# Designing an antibody against a bacterial acyl carrier protein

Target, bacterial acyl carrier protein: MDEPLFAAIRRIAADVFGVPVDQITPASSHDSIENWDSIHHLNLVLSLEHAFSVQFEPEQIQQMLSIDLVVRQVREAMARRDAGTSR

Starting antibody Fv (heavy chain HC and light chain LC, each numbered sequentially): VH: QVQLQQSGPGLVKPSQTLSLTCGISGDSISSSKYSWNWLRQSPSRGLEWLGRTRVGSGGSNDYAVSMKSRITINPDTSRNQFSLQLNSVTPEDTAVYYCARALILLPGLNDGYLDVWGRGTLVTVSS VL: QSVLTQPPSASGTPGQRVTISCSGSSSNIGKHLVNWYQQVPGKPPKLLIYYESKRPSGVSDRFSGSKSGTSASLAISGLQSEDEADYYCEALDGSGTTAVFGGGTKLTVL

Computed backbone of the complex, before any changes:
């Protein structure tokens, strides 16, 4: 697990959902965080796109159902972004 | 590429049942990512959502409150299609009827958007 | 009678910016995501903006969407003759189950 990436995503998620950072774990999900509804899900997505300068496809947005899955999708999007710029 | 093909009669007499079918190509009706919707459009009522079906073990049907007493939407997984039945029609039910796929944002919630639409079927209710 | 209120018409000349409003309530637009659809005469509606501000592949960046409180707005910049169409907003109602549409706005390009 990329610890700096997880820590950044954790802070963003805590701000979006209005919960203490220490309550966010990789297993935290749309089922376990009470405030994880459609509005907050969209706000999370937009905050991640801004923070990491990435764009998510609808299929990726639909897959961001837990913090570990969010980390995975962000990592993949950043890799795609960097491959397009590094060559 | 996903396409929706509508079929059914364009003329229905008052008090009878309106029946339409929407065939799905390029995707499976059983996909958990989507819901399958019926809508209609008329000059007097504009664009109106009628109901949806979701297939699977957590599958469900939802209907517009105004339509609940008269409407049924049925998936047919073996034919990869879904149907609309609207009972006891009146001339007020004359409209262009659409089927549409919705991509759902979160499991257990209904927020999403209608990304694929059928061509529409004009149904006239007249004696 | 539409739960979401749109102006029945809007107009502009080529190259101008036009906005179309969609007014709702705290129970629909205030709690749920807003989508926009374009309908060219004789065709079914087509998704134009989803999740308030996102554009599907193939939709020009001249189209943008936003939401503030209980209202949403569609903006069209650099207006072109092919933008002449009906535009509908959509969100879930307070039950979280029923999709409701605005009454539609007929856009004329003069």
């Amino acid at each position: 697990m990329d610890e700096p990436l997880f820590a950044a995503i954790r802070r963003i998620a805590a701000d979006v959902f209005g919960v203490p950072v220490d309550q966010i774990t990789p297993a935290s999900s749309h089922d376990s965080i009470e405030n994880w509804d459609s509005i907050h899900h969209l706000n999370l997505v937009l905050s991640l796109e801004h923070a990491f300068s990435v764009q998510f496809e609808p299929e990726q947005i639909q897959q961001m159902l837990s913090i570990d899955l969010v980390v995975r999708q962000v990592r993949e999007a950043m890799a795609r972004r960097d491959a397009g710029t590094s060559r | 590429q996903v396409q929706l093909q509508q079929s059914g009669p364009g003329l229905v007499k008052p008090s009878q049942t309106l029946s339409l079918t929407c065939g799905i190509s390029g995707d499976s009706i059983s996909s958990s990512k989507y819901s399958w919707n019926w809508l209609r459009q008329s000059p007097s009522r504009g664009l109106e959502w009628l109901g949806r079906t979701r297939v699977g073990s957590g599958g469900s049907n939802d209907y517009a409150v105004s339509m609940k007493s008269r409407i049924t939407i049925n998936p047919d997984t073996s034919r990869n299609q879904f149907s609309l039945q609207l009972n006891s029609v009146t001339p007020e039910d004359t409209a262009v009827y659409y089927c549409a796929r919705a991509l759902i944002l979160l499991p257990g919630l209904n927020d999403g958007y209608l990304d694929v639409w059928g061509r529409g079927t004009l149904v006239t209710v007249s004696s | 009678q539409s739960v979401l209120t749109q102006p029945p018409s809007a107009s502009g000349t080529p190259g101008q910016r036009v906005t179309i409003s969609c007014s709702g309530s705290s129970s629909n637009i205030g709690k749920h995501l807003v989508n926009w659809y374009q309908q060219v005469p004789g065709k079914p509606p087509k998704l134009l903006i989803y999740y308030e501000s996102k554009r599907p592949s193939g939709v020009s960046d001249r189209f943008s969407g936003s939401k503030s409180g209980t209202s949403a707005s569609l903006a069209i910049s650099g207006l072109q003759s092919e933008d002449e169409a009906d535009y509908y907003c959509e969100a879930l109602d307070g039950s979280g189950t029923t999709a409701v549409f605005g009454g539609g706005t007929k856009l004329t390009v003069l």

All structures and outcomes here are computed predictions, plausible but unchecked by experiment.

## Variant 1

Q: LC Tyr51, in CDR-L2, rests against the target's Leu42. With LC Y51R, would the binder hold on more firmly than the starting design, our first reference?

A: No, predicted binding is far weaker. The model finds no reliable placement for the binder. An aromatic ring suits a nonpolar helix surface, and a flexible, charged arginine probably covers Leu42 poorly.

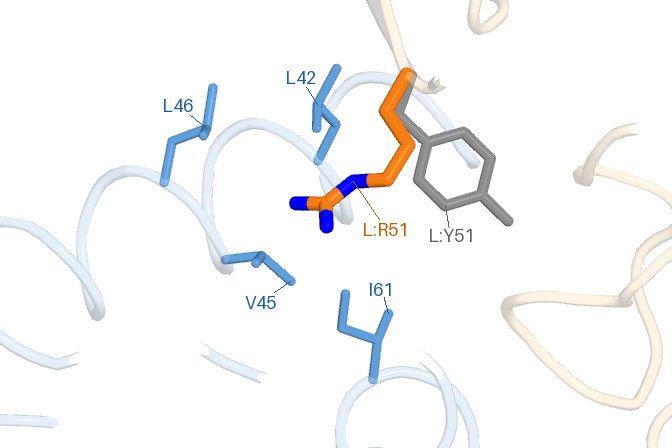
LC Y51R beside target Leu42, Val45, Leu46 and Ile61, with the old side chain gray, the new one orange and the target's residues blue. Only one of the repeated predictions is pictured each time, with dashes for its possible hydrogen bonds; the text follows the consensus of the predictions, so the two can differ.

## Variant 2

Q: LC Ala99, in CDR-L3, has no lasting contact with the target. Should I expect LC A99E to leave binding intact, or change it?

A: Expect it to stay intact. The glutamate also fails to engage the target, so its charge apparently has nothing to attract or repel. The mutation is not kept.

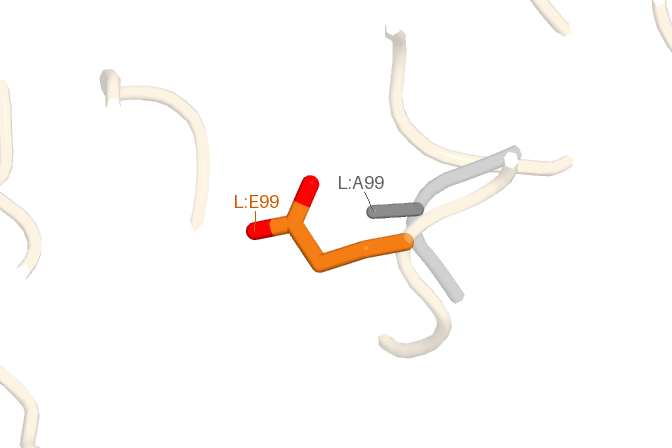
LC A99E, with no target residue close enough to draw.

## Variant 3

Q: HC Leu106, in CDR-H3, touches target His30, Asp37 and His41, and the framework residue LC Tyr50 touches target Pro58. I can only afford variants that improve binding. Does HC L106P + LC Y50L qualify?

A: It doesn't; predicted binding drops sharply. LC Leu50 still meets Pro58, but HC Pro106 keeps only His41. HC Lys33 and Ile104 both lose their backbone hydrogen bonds to target Gln62, despite gains elsewhere, including one from HC Pro107 to His30. Proline may reshape CDR-H3, though the two mutations cannot be judged separately.

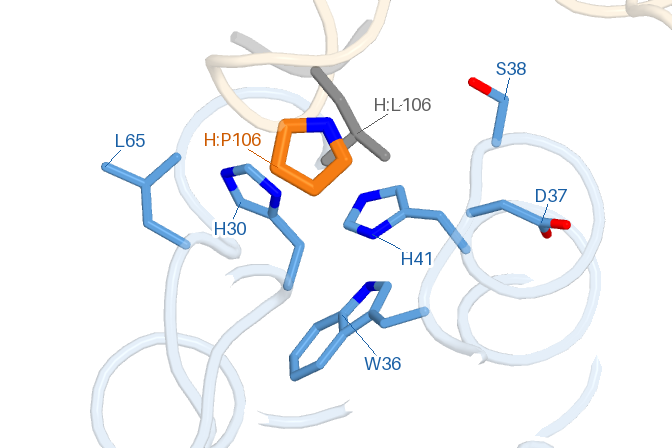
HC L106P near target His30, Asp37 and His41.

## Variant 4

Q: LC Lys54, in CDR-L2, forms a salt bridge with target Glu49 and touches target Ile61. Does LC K54E bring about stronger binding than the reference?

A: No, modelled binding weakens greatly, and no dependable complex emerges. The likely cause is charge reversal, which removes the salt bridge and sets one carboxylate against another.

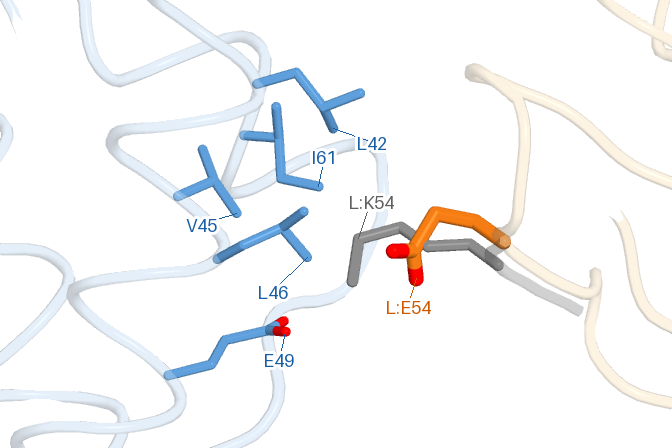
LC K54E near target Leu46, Glu49 and Ile61.

## Variant 5

Q: HC Leu103, in CDR-H3, lies against target Gln62, and LC Glu52, in CDR-L2, against target Leu42. If HC L103A + LC E52Q were built, would it beat the reference?

A: Probably not; they are predicted to be about even. HC Ala103 only grazes Gln62, and LC Gln52 brushes target Ile39 and Leu42. Neither original side chain seems to contribute much, unless the changes offset each other. The reference stays.

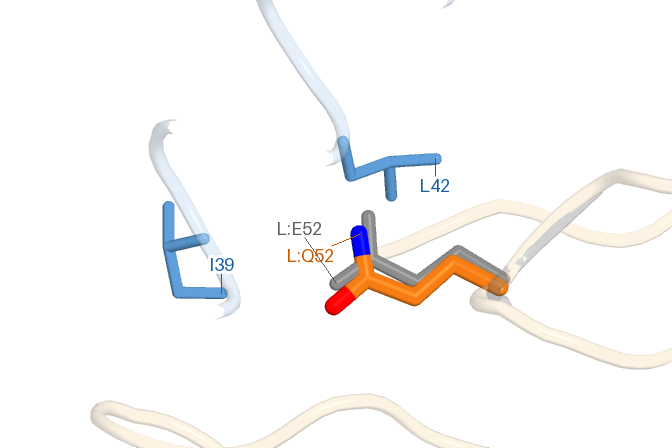
LC E52Q beside target Ile39 and Leu42.

## Variant 6

Q: HC Leu103 touches target Gln62, LC Glu52 touches Leu42, and LC Lys54 reaches Glu49 and Ile61. Does HC L103F + LC E52N + LC K54Y bind more tightly than the reference?

A: Yes, it is predicted to bind more tightly, and it becomes the reference. HC Phe103 spreads across target Pro58, Glu59 and Gln62. LC Tyr54 trades the salt bridge for a hydrogen bond to Glu49 while contacting Leu42, Leu46 and Ile61. LC Asn52 hardly reaches Leu42. HC Leu106 also exchanges target Asp37 for Gln62, and some other contacts lapse.

The two rings plausibly help by covering more helical surface, with tyrosine serving both nonpolar and acidic neighbours. No mutation can be credited alone.

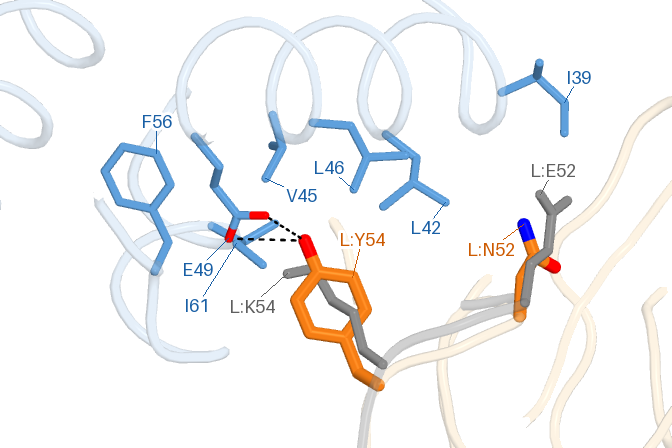
LC K54Y and LC E52N near target Leu42, Leu46, Glu49 and Ile61.

## Variant 7

Q: HC Phe103 covers target Pro58, Glu59 and Gln62, while HC Leu106 touches His30, His41 and Gln62. With HC F103Y + HC L106F, would the binder hold on more firmly?

A: No, the model has it holding far less firmly, with no trustworthy binding arrangement. The added hydroxyl or the bulkier ring at HC 106 might crowd the interface, but there are no reliable contacts to show which.

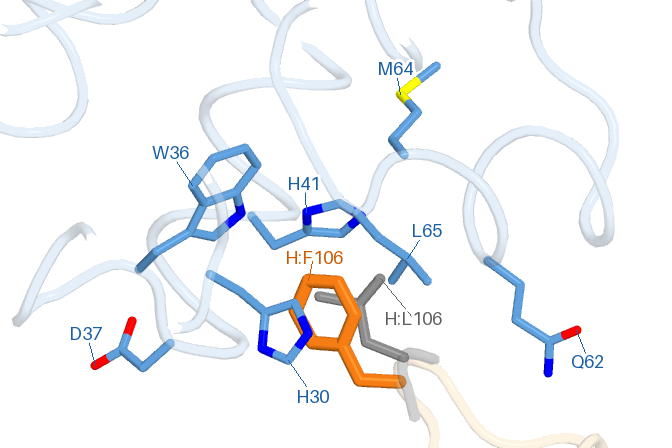
HC L106F near target His30, Trp36, His41 and Gln62.

## Variant 8

Q: HC Asp111, in CDR-H3, touches target Ser38 and hydrogen-bonds to it. Should I expect HC D111Q to leave binding intact, or change it?

A: The prediction leaves it intact. HC Gln111 stays against Ser38 without the hydrogen bond, and LC Leu33 gains contact with target Ile39. That bond appears dispensable, perhaps because water competes for both partners. The reference keeps its aspartate.

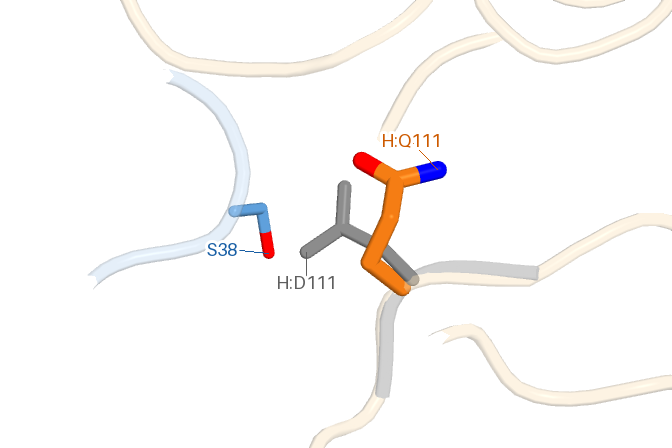
HC D111Q beside target Ser38.

## Variant 9

Q: HC Ile104, in CDR-H3, hydrogen-bonds to target Gln62 through its backbone. My budget covers only improvements. Does HC I104L qualify?

A: It qualifies; predicted binding goes up, and this becomes the reference. The backbone bond persists, and HC Pro107 now touches Gln62 as well. Leucine branches farther from the backbone than isoleucine, which may let the loop settle better around Gln62. Its side chain adds no target contact, so the benefit looks indirect.

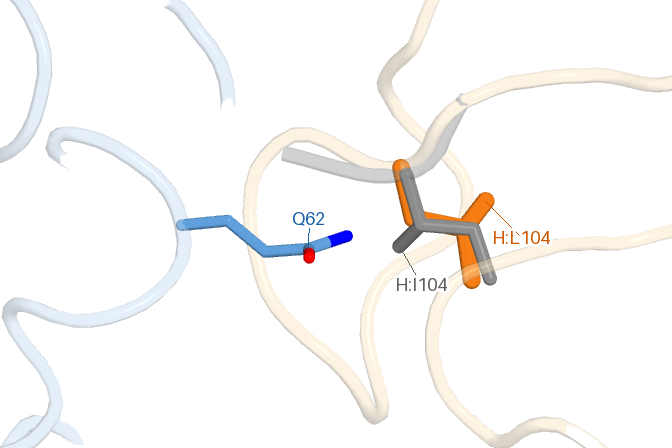
HC I104L beside target Gln62.

## Variant 10

Q: HC Ser57, in CDR-H2, makes no consistent contact with the target. Does HC S57G bring about stronger binding?

A: No; computed binding roughly matches the reference. Glycine makes no contact either, and any extra flexibility here seems to matter little. The serine stays.

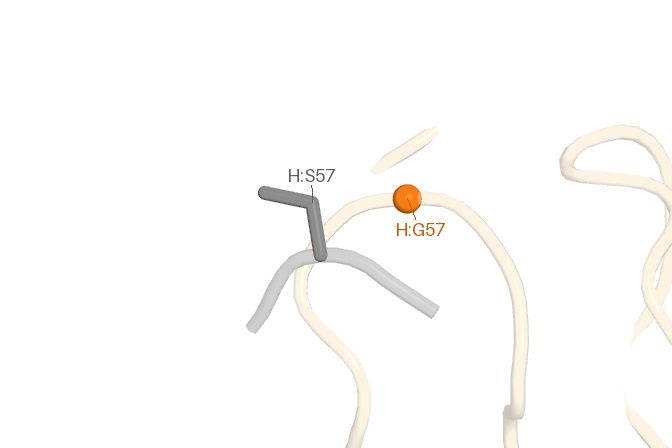
HC S57G, with no target residue within drawing range.

## Variant 11

Q: LC Pro56, in CDR-L2, has no stable contact with the target. Assuming LC P56A were built, would it beat the reference?

A: Probably not; the model rates them about even. Alanine also stays clear of the target, and the loop apparently manages without proline's rigidity. The reference is unchanged.

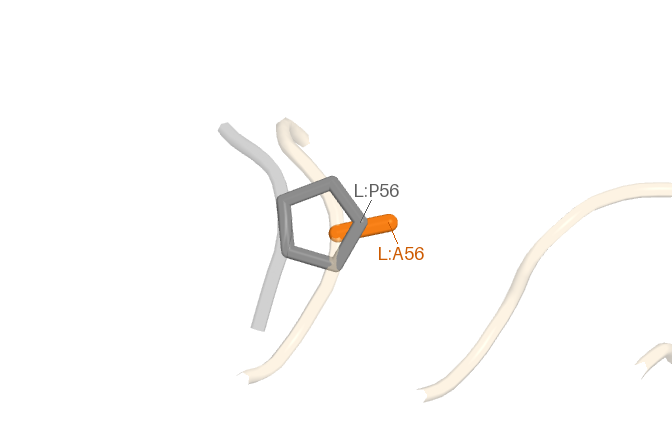
LC P56A, with no target residue near enough to show.

## Variant 12

Q: Neither HC Ala102, in CDR-H3, nor LC Pro56 steadily touches the target. Does HC A102L + LC P56A bind more tightly than the reference?

A: Yes, tighter binding is predicted, and both mutations enter the reference. Neither new residue engages the target, so contacts do not explain the gain. Since LC P56A was neutral alone, HC Leu102 is the likelier contributor, by itself or in combination. It might brace CDR-H3 from within the antibody.

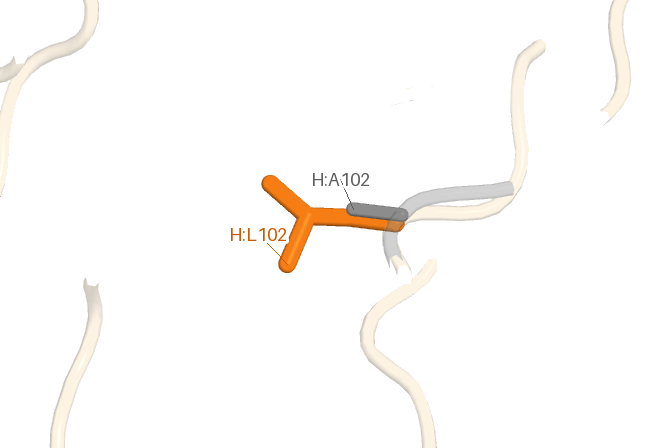
HC A102L, with no target residue close enough to appear.

## Variant 13

Q: In CDR-H3, HC Phe103 covers target Pro58, Glu59 and Gln62, HC Pro107 touches Gln62 and Leu65, and HC Tyr113 grazes Pro58. With HC F103Y + HC P107F + HC Y113H, would the binder hold on more firmly?

A: No, less firmly, according to the model. HC Tyr103 preserves the ring's contacts, and HC His113 settles against Pro58. HC Phe107 keeps Leu65 and forms a backbone hydrogen bond to target His30, but leaves Gln62. HC Lys33 even gains a salt bridge to Glu59.

These extra contacts do not account for a decline. Losing proline's hold on the loop's shape is one possible cause among the three changes. None is kept.

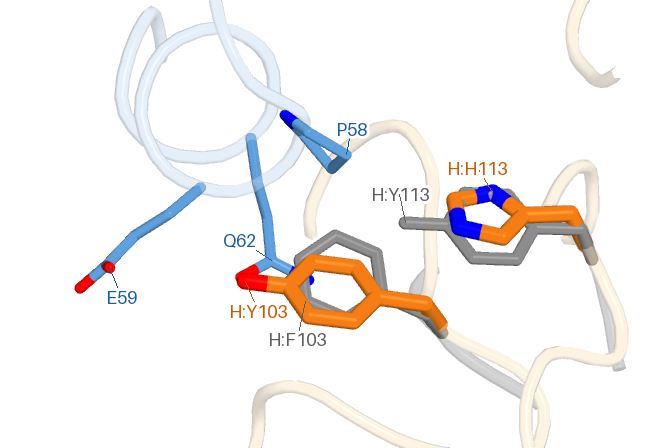
HC F103Y and HC Y113H near target Pro58, Glu59 and Gln62.

## Variant 14

Q: HC Leu106 touches target His30, His41 and Gln62, and HC Tyr113 grazes Pro58. LC Tyr54 now lies against Leu46 and hydrogen-bonds to Glu49. Should I expect HC L106M + HC Y113W + LC Y54N to leave binding intact, or change it?

A: Expect a large change for the worse. HC Met106 exchanges Gln62 for target Trp36, HC Trp113 leans on Pro58, and LC Asn54 loses touch with the target. Asparagine is probably too short to reach Leu46 and Glu49, although the HC mutations may share the blame. The reference stands.

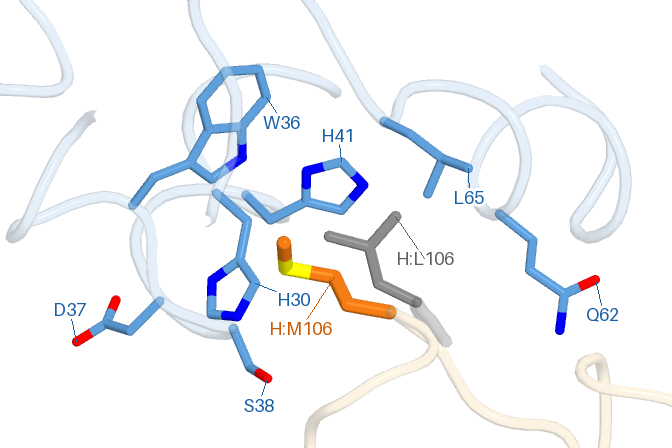
HC L106M near target His30, Trp36, His41 and Gln62.

## Variant 15

Q: HC Leu106 meets target His30, His41 and Gln62, while HC Pro107 meets Gln62 and Leu65. I can only pay for better binders. Does HC L106W + HC P107Q qualify?

A: It doesn't; computed binding goes down. HC Trp106 contacts the target's loop residues His30, Trp36 and Leu65, giving up the helical His41 and Gln62. HC Gln107 only skims Gln62. The large ring may pull the loop's tip away from the helices, or the loop may miss its proline. Neither mutation is kept.

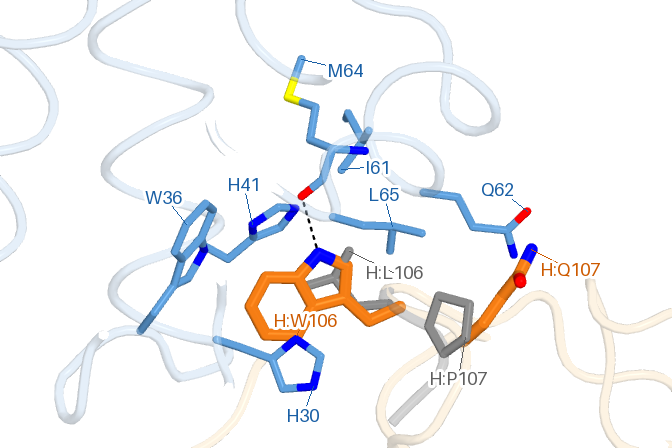
HC L106W and HC P107Q near target His30, Trp36, His41, Gln62 and Leu65.

## Variant 16

Q: HC Leu105, in CDR-H3, nestles against target Ser38 and His41. Does HC L105P bring about stronger binding?

A: No, predicted binding weakens drastically, and the model cannot place the binder with confidence. Proline has less reach than leucine and restricts the backbone, so it probably sacrifices packing and disturbs the loop beside HC Leu104. The leucine stays.

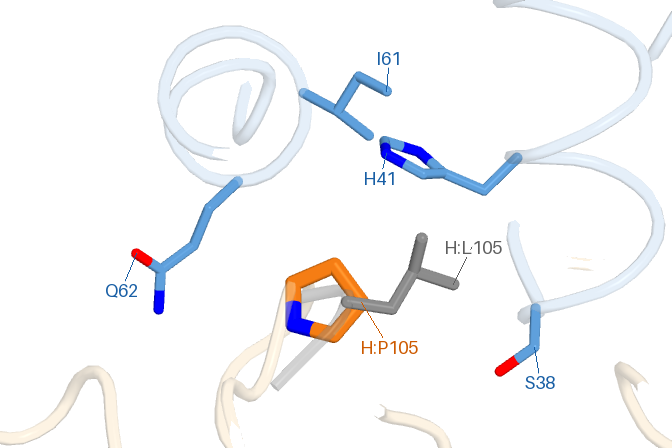
HC L105P near target Ser38, His41 and Gln62.

## Variant 17

Q: HC Lys33, in CDR-H1, touches target Gln62, and both it and HC Leu104 make backbone hydrogen bonds to that residue. HC Asp111 hydrogen-bonds to target Ser38. If HC K33H + HC L104P + HC D111F were built, would it beat the reference?

A: Probably not; it is predicted to fall far short. HC His33 loses Gln62 entirely, while HC Pro104 keeps its backbone bond. HC Phe111 touches Ser38 without a hydrogen bond, a loss that was tolerated in variant 8. The broken HC 33 contact is therefore a suspect, but strain from proline or crowding by phenylalanine could also contribute.

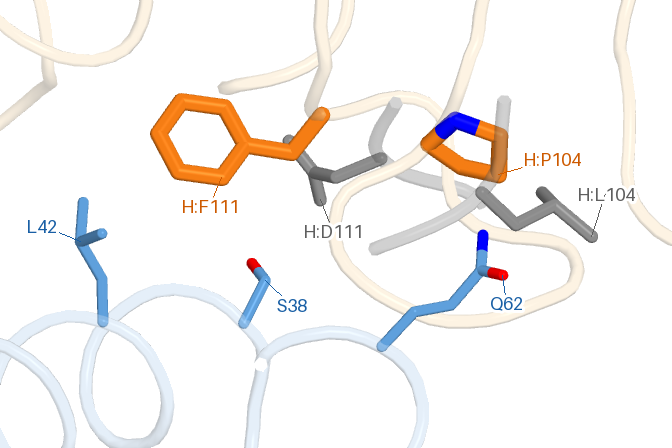
HC D111F and HC L104P near target Ser38, Leu42 and Gln62.

## The final design

The best design is variant 12, which carries HC A102L + HC L103F + HC I104L + LC E52N + LC K54Y + LC P56A. Its interface is confidently modelled, and it is predicted to bind far better than the starting design.

Final sequence: VH: QVQLQQSGPGLVKPSQTLSLTCGISGDSISSSKYSWNWLRQSPSRGLEWLGRTRVGSGGSNDYAVSMKSRITINPDTSRNQFSLQLNSVTPEDTAVYYCARLFLLLPGLNDGYLDVWGRGTLVTVSS VL: QSVLTQPPSASGTPGQRVTISCSGSSSNIGKHLVNWYQQVPGKPPKLLIYYNSYRASGVSDRFSGSKSGTSASLAISGLQSEDEADYYCEALDGSGTTAVFGGGTKLTVL

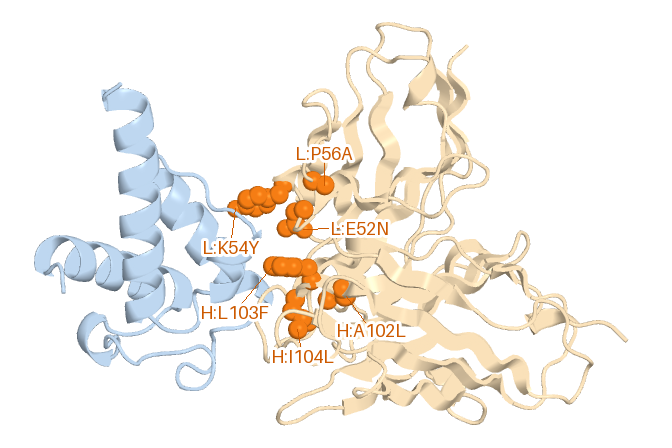
The final complex, with the target pale blue, the binder pale orange and side chains that differ from the start as orange spheres.

## What this target wants from a binder

The predictions favor a hydrophobic CDR-H3 that gathers around the target's Gln62. That residue receives backbone hydrogen bonds from HC Lys33 and Leu104, along with side-chain contact from HC Phe103, Leu106 and Pro107. The preferred loop has phenylalanine at HC 103 over target Pro58 and Glu59, leucines at HC 105 and 106 against target His41, and proline at HC 107 beside target Leu65. Leucine at HC 104, and probably at HC 102, seems to help indirectly.

On the light chain, the predictions favor nonpolar cover for the target's helices: LC Leu33 and Tyr51 on Leu42, and LC Tyr50 on Pro58. LC 54 does best with a side chain long enough to reach target Glu49 and donate a hydrogen bond, as tyrosine does while also covering Leu46. LC 52, 56 and 99 and HC 57 appear more forgiving, and HC 111 tolerates glutamine.

The clearest things to avoid, each predicted to be very costly alone, are arginine at LC 51, glutamate at LC 54 and proline at HC 105. Every variant that replaces HC Leu106 or Pro107, or loses the bond from HC Lys33 to Gln62, also fares worse in the model, though always with several mutations at once.